# Design review: a minibinder against a Chloroflexota phosphoribosyltransferase domain protein

The target was a phosphoribosyltransferase domain-containing protein from a Chloroflexota bacterium. Its site lay along a helix, hydrophobic at one end and polar at the other, and took in nearby loops.

Target sequence: MTTMLPETPPFADRKEAGRQLARLLSYMSGREDLVVVGLAPAAIPVAAEVAEVLEAPLDVLVVRPLIVPGPSQISIGAVTSGGIRSIDEPLVARMRLPAWAAGFLAAIESSEAAQTEHRLREGRSRSSLGDRRVVIVDDGLASSNELKAAVAEVRLRWPARIFLASPVLAAGIALDLRTQGVETDCLYEDEIERRGAAPFWYSDPALPTFSEVRRTLEQARRRSCPQWAAPIALLA

Starting binder, 81 residues: MKTYEEQRRELEEFLSQYIDEEEAREILDGFSPEEIRELYEEWISAQERREERDEDDDDMDFFVLRTLYEAAFAIVRRKGR

In silico complex, binder last:
């Protein structure tokens, strides 16, 4: 059987995966209607490489899983910084959680997601997504719930088309997204979701720090708005 | 020493900043006075731990809110066991 299950991590790190993903997407380069939306914080190093090659603005969307307290660490959904809540109600019922558990957790995680985005934006407005081709970028490790929540938020902002691009995408998730009208691009389509851990895909699986994410975003903004780099140099 | 009514009122006011007021009351109605004291003490302890840090307060309420949620969840799990 010729499977796409590598024996060793195929990517050195997220930045390298982003460079490879960007090459896959290079056919889109130069379009004026593109926006790249990185799922912060983990996917920003990937998304920045994509945005650079596509010559597109880079924006962020914070997505947080809803993890029930306890030893099992079960995810019952996800929320976004823009207010989307995606709760797996059948799972909540099967787990016999208190009636308030999902809603309370969603409120906590929504507030944290919104605050994280606020801090990453440093006062700047969200990119306009209306009538644009929106490329949502993941690092391959977001759950189905997280990706669905991200798509739902982007869809509310009336894009012309939605792409989800990731170094790795589980085959079942890819199929689900396509049935919802989301175009998917990935370097590896994982047929079995048993290998969700970062060290399987990345030799260096370390997540970016908040400071690193902020610096990456600032660098991308300077590429999109070079005026503050040039005028200062002329006045010195 | 604060009374049950004072402890409950303060918890309700805190929760109401983040969730619907009716939902906050319904959650707290599910706990006995002894359990409300337990939640209140966890809430105070969480605030004290955050105040000892010399940092921006923006994250204080989220840490405290999560600690309170986990405490409430733990109480319910004990009763269901």
């Amino acid at each position: 059987m010729t499977t796409m299950l590598p024996e060793t991590p195929p990517f050195a790190d997220r930045k390298e995966a982003g460079r490879q993903l960007a090459r896959l997407l290079s056919y889109m380069s130069g379009r004026e209607d593109l926006v790249v939306v990185g799922l912060a914080p983990a996917a920003i190093p990937v998304a920045a490489e994509v945005a650079e090659v596509l010559e597109a603005p880079l924006d962020v969307l914070v997505v947080r899983p809803l993890i029930v307290p306890g030893p099992s660490q079960i995810s019952i959904g996800a929320v976004t910084s823009g207010g989307i809540r995606s709760i797996d109600e059948p799972l909540v019922a099967r787990m016999r959680l208190p009636a308030w558990a999902a809603g309370f957790l969603a409120a906590i995680e929504s507030s944290e997601a919104a605050q994280t985005e606020h801090r990453l934006r440093e006062g700047r407005s969200r990119s306009s997504l209306g009538d644009r081709r929106v490329v949502i970028v993941d690092d391959g490790l977001a759950s189905s719930n997280e990706l669905k929540a991200a798509v739902a938020e982007v869809r509310l902002r009336w894009p012309a088309r939605i792409f989800l691009a990731s170094p790795v995408l589980a085959a079942g998730i890819a199929l689900d997204l396509r049935t919802q009208g989301v175009e998917t691009d990935c370097l590896y389509e994982d047929e079995i979701e048993r290998r969700g851990a970062a060290p399987f895909w990345y030799s260096d699986p370390a997540l970016p720090t908040f400071s690193e994410v902020r610096r990456t975003l600032e660098q991308a903004r300077r590429r999109s708005c070079p005026q503050w780099a040039a005028p200062i140099a002329l006045l010195a | 020493m604060k009374t049950y009514e004072e402890q409950r009122r303060e918890l309700e006011e805190f929760l109401s900043q983040y969730i619907d007021e009716e939902e906050a009351r319904e959650i707290l109605d599910g706990f006995s006075p002894e359990e409300i004291r337990e939640l209140y003490e966890e809430w105070i302890s969480a605030q004290e731990r955050r105040e000892e840090r010399d940092e921006d307060d923006d994250d204080m309420d989220f840490f405290v809110l999560r600690t309170l949620y986990e405490a409430a969840f733990a109480i319910v799990r004990r009763k269901g066991r």

The binder's fourth helix supplied most of the starting interface. Its Tyr69, Ala72, Phe73 and Val76 gathered around target Trp100, while its Arg66 paired with target Glu109 and Glu112. Every structure and every effect on binding described here was computed, not measured.

## Round 1: L15H and F62H

The replacements L15H and F62H together brought a large predicted loss. Binder Leu15, in the first helix, had rested on target Phe104, and binder Phe62 on target Ser111, Glu112 and Gln115. The variant could not be placed reliably. Histidine may have been too polar, but neither replacement was tested alone.

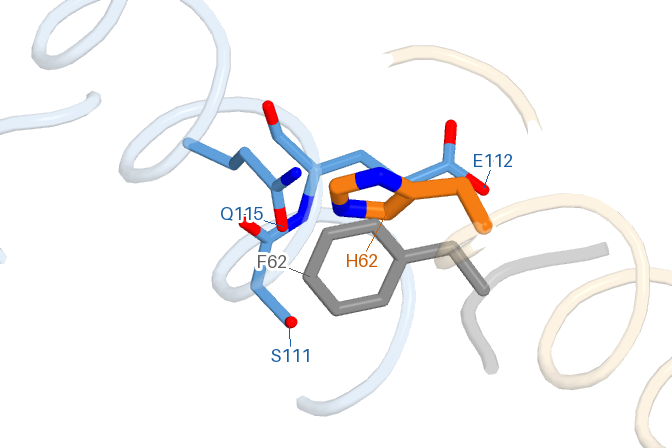
F62H beside target Ser111, Glu112 and Gln115, with the old side chain gray, the new one orange and target residues blue. Dashes in these pictures mark polar contacts in a single prediction; the description keeps to bonds found in a majority of the models.

## Round 2: A72Y

A large predicted loss followed A72Y. Binder Ala72 had sat against target Trp100, and with tyrosine there no dependable binding mode emerged. A space suited to a methyl group probably could not take a phenol ring.

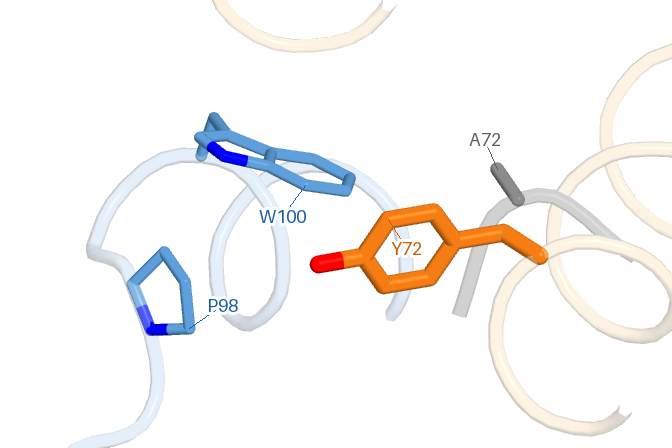
A72Y with target Pro98 and Trp100.

## Round 3: I27F

I27F, in the second helix, left predicted binding about the same. Phenylalanine covered target Trp100 and Phe104 as isoleucine had, and binder Phe31 also reached Trp100. One hydrophobic side chain apparently stood in for another, and the starting design remained the running best.

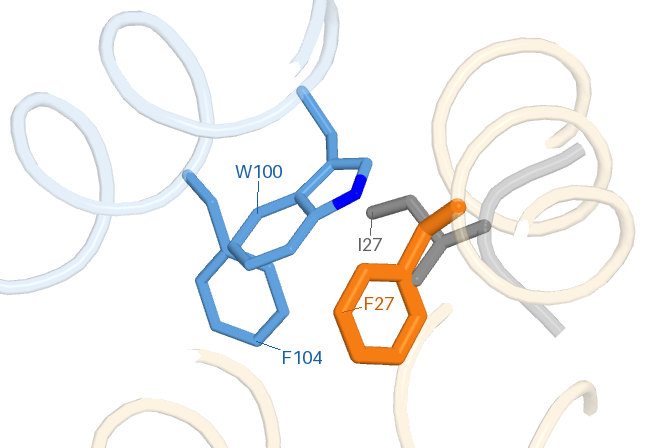
I27F next to target Trp100 and Phe104.

## Round 4: E70F

E70F produced a large predicted loss. Binder Glu70, in the fourth helix, had leaned on Pro69 in a target loop, whereas the variant had no trustworthy placement. Aromatic rings often stack well on proline, but this one may have been too bulky and rigid beside the loop.

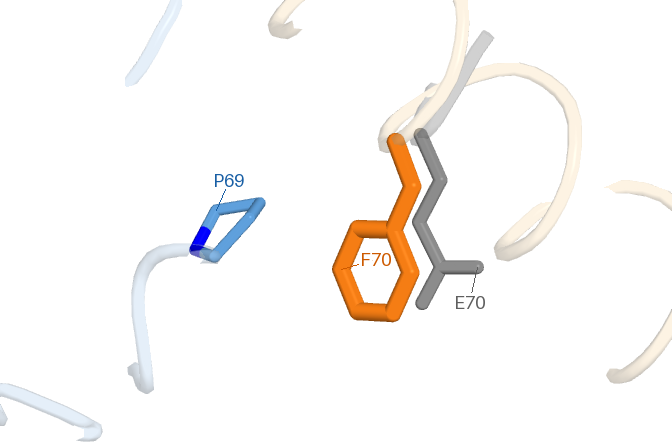
E70F near target Pro69.

## Round 5: Y69M

Y69M gave a predicted gain and became the running best. Binder Tyr69 had touched target Pro69, Trp100, Ala101, Phe104, Leu105 and Ile108, and hydrogen-bonded to the Ala101 backbone. Methionine kept only Phe104, Leu105 and Ile108.

Elsewhere, binder Ile19 reached target Ala107 and binder Phe31 reached target Trp100, while binder Leu65, Ala72 and Phe73 gave up some packing. The flexible side chain may have let the helices settle differently, though the contacts alone did not explain the gain.

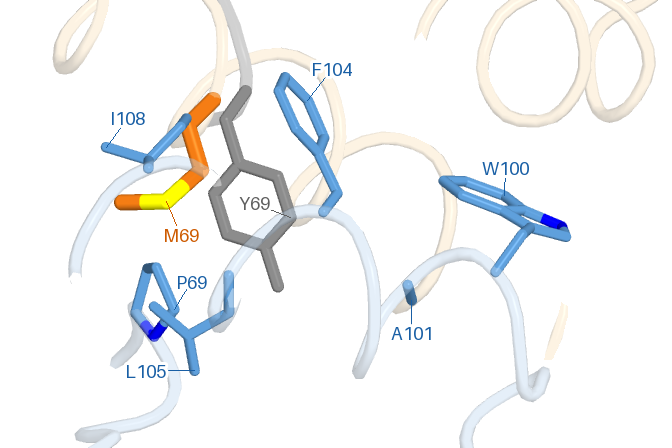
Y69M among target Pro69, Trp100, Ala101, Phe104, Leu105 and Ile108.

## Round 6: F73L and G80R

Pairing F73L with G80R yielded a predicted gain, and both were carried forward. Binder Phe73 had lain against target Val68, Pro69, Leu97, Ala101 and Leu105, whereas the smaller leucine met Pro98 and Trp100. In the binder's tail, Gly80 had lacked a steady partner, and arginine hydrogen-bonded to the backbone of target Arg96. The repacking, the new bond or both could have been responsible.

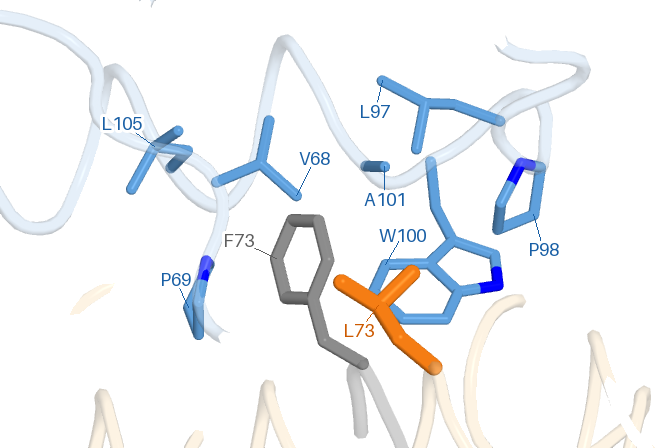
F73L with target Val68, Pro69, Leu97, Pro98, Trp100, Ala101 and Leu105.

## Round 7: I19M and R77I

I19M with R77I led to a large predicted loss. Binder Ile19, in a loop, had touched target Phe104, and binder Arg77, in the fourth helix, had only grazed target Val68, Pro69, Met95 and Leu97. No reliable complex was obtained, and this round could not separate the two replacements.

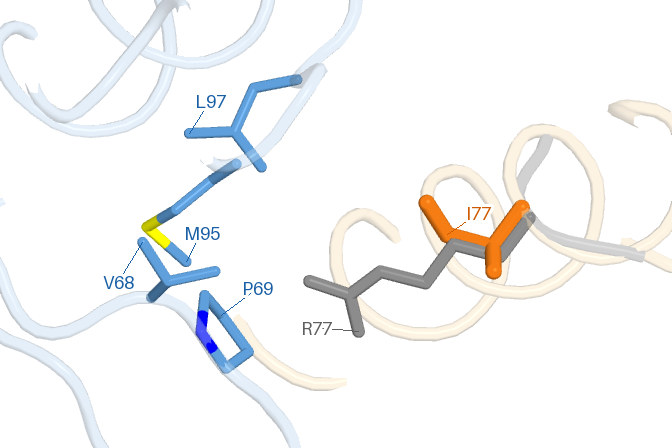
R77I, laid onto the earlier design's pose, near target Val68, Pro69, Met95 and Leu97.

## Round 8: I19M

Alone, I19M made no appreciable predicted difference and was not kept. Methionine preserved the hydrophobic contact with target Phe104 and extended to Ala107. This suggested that the previous loss came from R77I or from the combination.

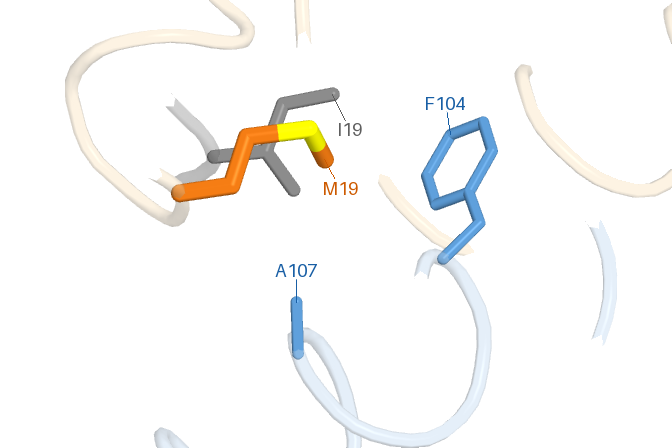
I19M beside target Phe104 and Ala107.

## Round 9: R66E

The charge reversal R66E caused a large predicted loss. Binder Arg66 had lain on target Ile108 and formed salt bridges with Glu109 and Glu112, despite the nearby target Arg64. Glutamate touched target Pro69 instead and put its negative charge near Glu109. Exchanging attraction for repulsion was the likely cause.

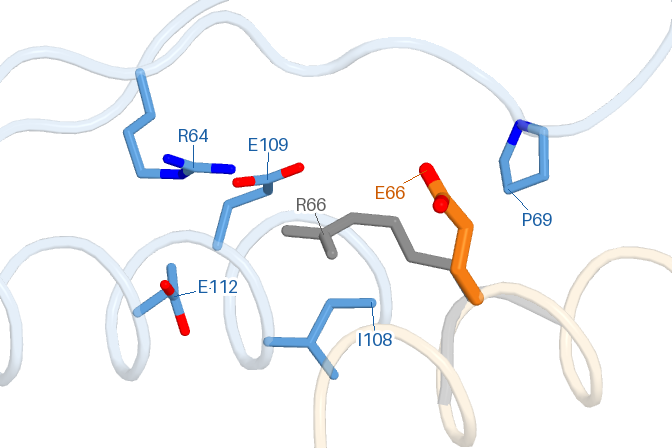
R66E among target Arg64, Pro69, Ile108, Glu109 and Glu112.

## Round 10: D20G and F62L

Predicted binding held level with D20G and F62L, and neither was retained. Binder loop position 20 had no lasting target contact before or after. Leucine at binder position 62 met target Ser111 and Glu112 just as phenylalanine had, suggesting that this packing did not require a ring.

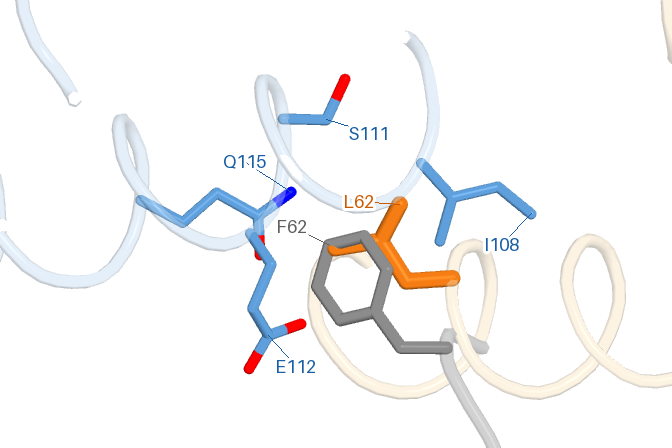
F62L with target Ile108, Ser111, Glu112 and Gln115.

## Round 11: I27F

Repeated on the current running best, I27F gave a large predicted loss. Binder Ile27 had touched target Trp100, and phenylalanine added Phe104. Meanwhile binder Met69 left target Trp100 and Ala101 and picked up Ile108. Since the same replacement had been neutral in round 3, the interface may have become less able to accommodate the ring after the intervening changes.

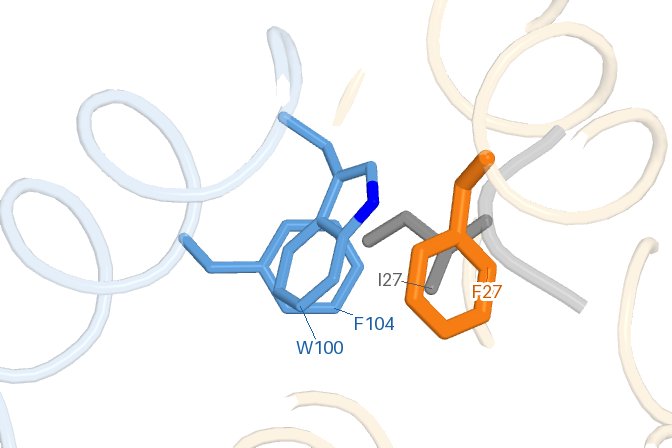
I27F against target Trp100 and Phe104.

## Round 12: M69Y

The reversion M69Y left the prediction essentially unchanged, so methionine stayed. By now binder Met69 reached target Pro69, Trp100, Ala101, Phe104 and Leu105. Tyrosine kept these, added Ile108 and restored the hydrogen bond to the Ala101 backbone, without net benefit. Methionine's advantage in round 5 therefore seemed to depend on its surroundings.

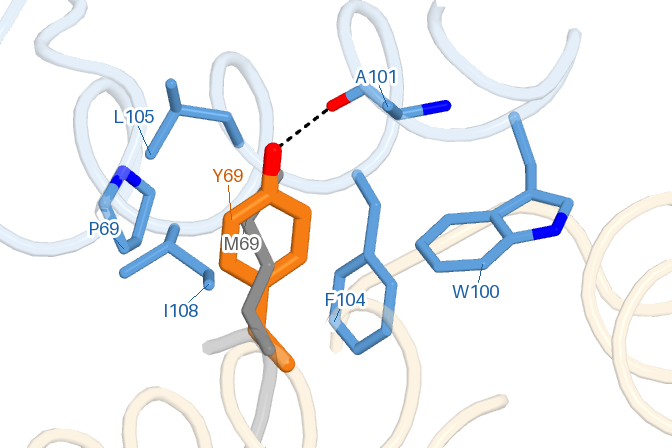
M69Y among target Pro69, Trp100, Ala101, Phe104, Leu105 and Ile108.

## Round 13: I27Y and D59Y

Combining I27Y and D59Y resulted in a large predicted loss. Binder Ile27 had rested on target Trp100, and Asp59, in a binder loop, had formed a salt bridge with target Arg119. The variant's position on the target was uncertain. Added bulk at 27 and lost charge at 59 were both plausible causes.

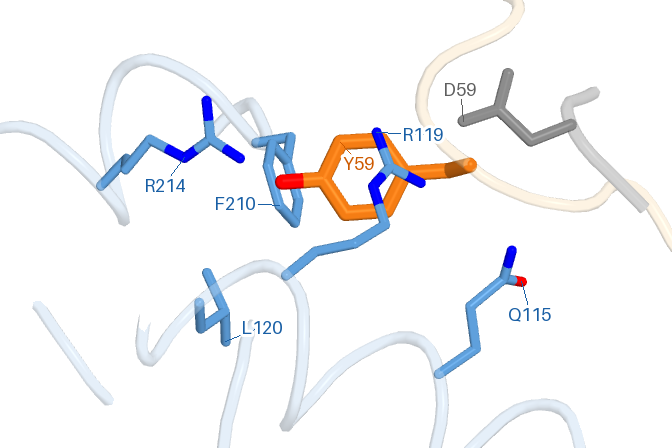
D59Y, laid onto the earlier design's pose, near target Gln115, Arg119, Leu120, Phe210 and Arg214.

## Round 14: E70T

E70T brought neither a predicted gain nor a loss and was set aside. Binder Glu70 had touched target Pro69 and Gly70, and threonine retained Pro69. A small polar side chain appeared sufficient, even without a charge.

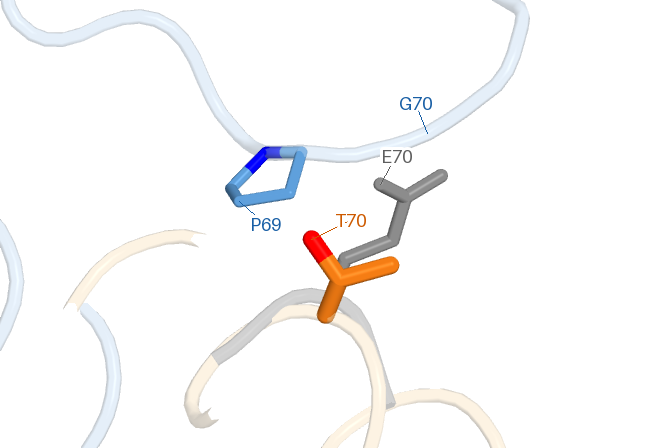
E70T beside target Pro69 and Gly70.

## Round 15: L73I and R80E

With L73I and R80E came a large predicted loss. Binder Leu73 had met target Pro98 and Trp100, while isoleucine met Pro69, Trp100, Ala101 and Leu105. Binder Met69 lost its hold on target Pro69 and Ala101. At binder position 80, a salt bridge with target Arg96 replaced the hydrogen bond to its backbone.

The new contacts looked reasonable and did not explain the result. Isoleucine's beta-branching may have suited the helix poorly, but its effect was not isolated.

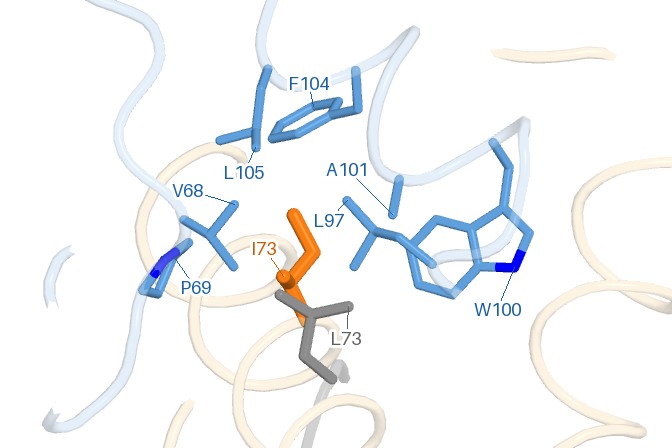
L73I with target Val68, Pro69, Leu97, Trp100, Ala101, Phe104 and Leu105.

## Round 16: Y18L

Y18L, in the first helix, produced a predicted gain and joined the running best. Binder Tyr18 had only brushed target Ala107 and Ser111. Leucine settled against Phe104, Ala107 and Ile108, although binder Leu65 lost contact with Phe104. The compact aliphatic side chain probably fitted this hydrophobic face better than the longer, polar-tipped ring.

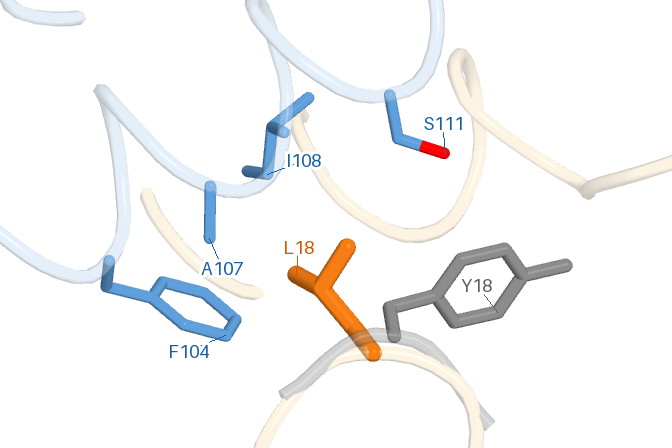
Y18L beside target Phe104, Ala107, Ile108 and Ser111.

## Round 17: E70Y

E70Y gave a predicted loss and was not adopted. Tyrosine touched target Pro69 as glutamate had, but binder Met69 and Leu73 both lost contact with target Trp100. Taken with E70F and E70T, this suggested that a large ring at position 70 disturbed the neighboring packing.

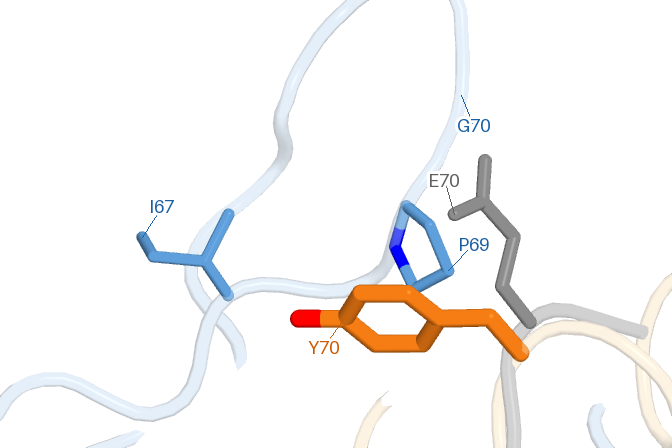
E70Y near target Ile67, Pro69 and Gly70.

## The final design: Y18L, Y69M, F73L and G80R

The best design overall came from round 16. It carried Y18L, Y69M, F73L and G80R and showed a large predicted gain over the start, with a confidently modelled interface.

Final sequence: MKTYEEQRRELEEFLSQLIDEEEAREILDGFSPEEIRELYEEWISAQERREERDEDDDDMDFFVLRTLMEAALAIVRRKRR

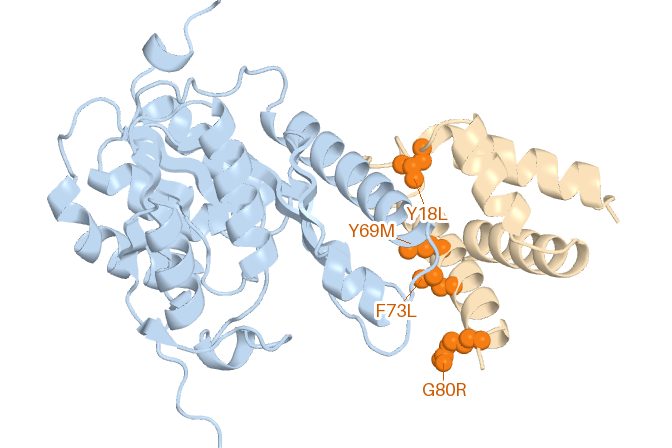
The final complex, with the target pale blue, the binder pale orange and side chains that differ from the start as orange spheres.

## What the target wanted from a binder

The predictions favored hydrophobic coverage of the target from Pro98 through Trp100 and Phe104 to Ile108. Binder Leu15, Leu18, Ile19, Ile27, Leu65, Met69, Ala72, Leu73 and Val76 supplied it, all without aromatic rings. Leucine was preferred to tyrosine at 18, whereas position 69 eventually accepted methionine or tyrosine and position 19 took isoleucine or methionine. Binder Leu73 and Arg80 were supported only as a pair.

Toward the polar end, the predictions favored a positive side chain at binder position 66, facing target Glu109 and Glu112, and accepted phenylalanine or leucine at 62. Beside the target loop, glutamate or threonine served at binder position 70.

They disfavored a negative charge at binder position 66, aromatic rings at 70 and 72, and, in the repacked interface, phenylalanine at 27. Replacements of binder Leu15, Asp59 and Arg77 were tried only in pairs with large predicted losses, so keeping those residues was the cautious choice. Extra contacts alone did not reliably bring a predicted gain.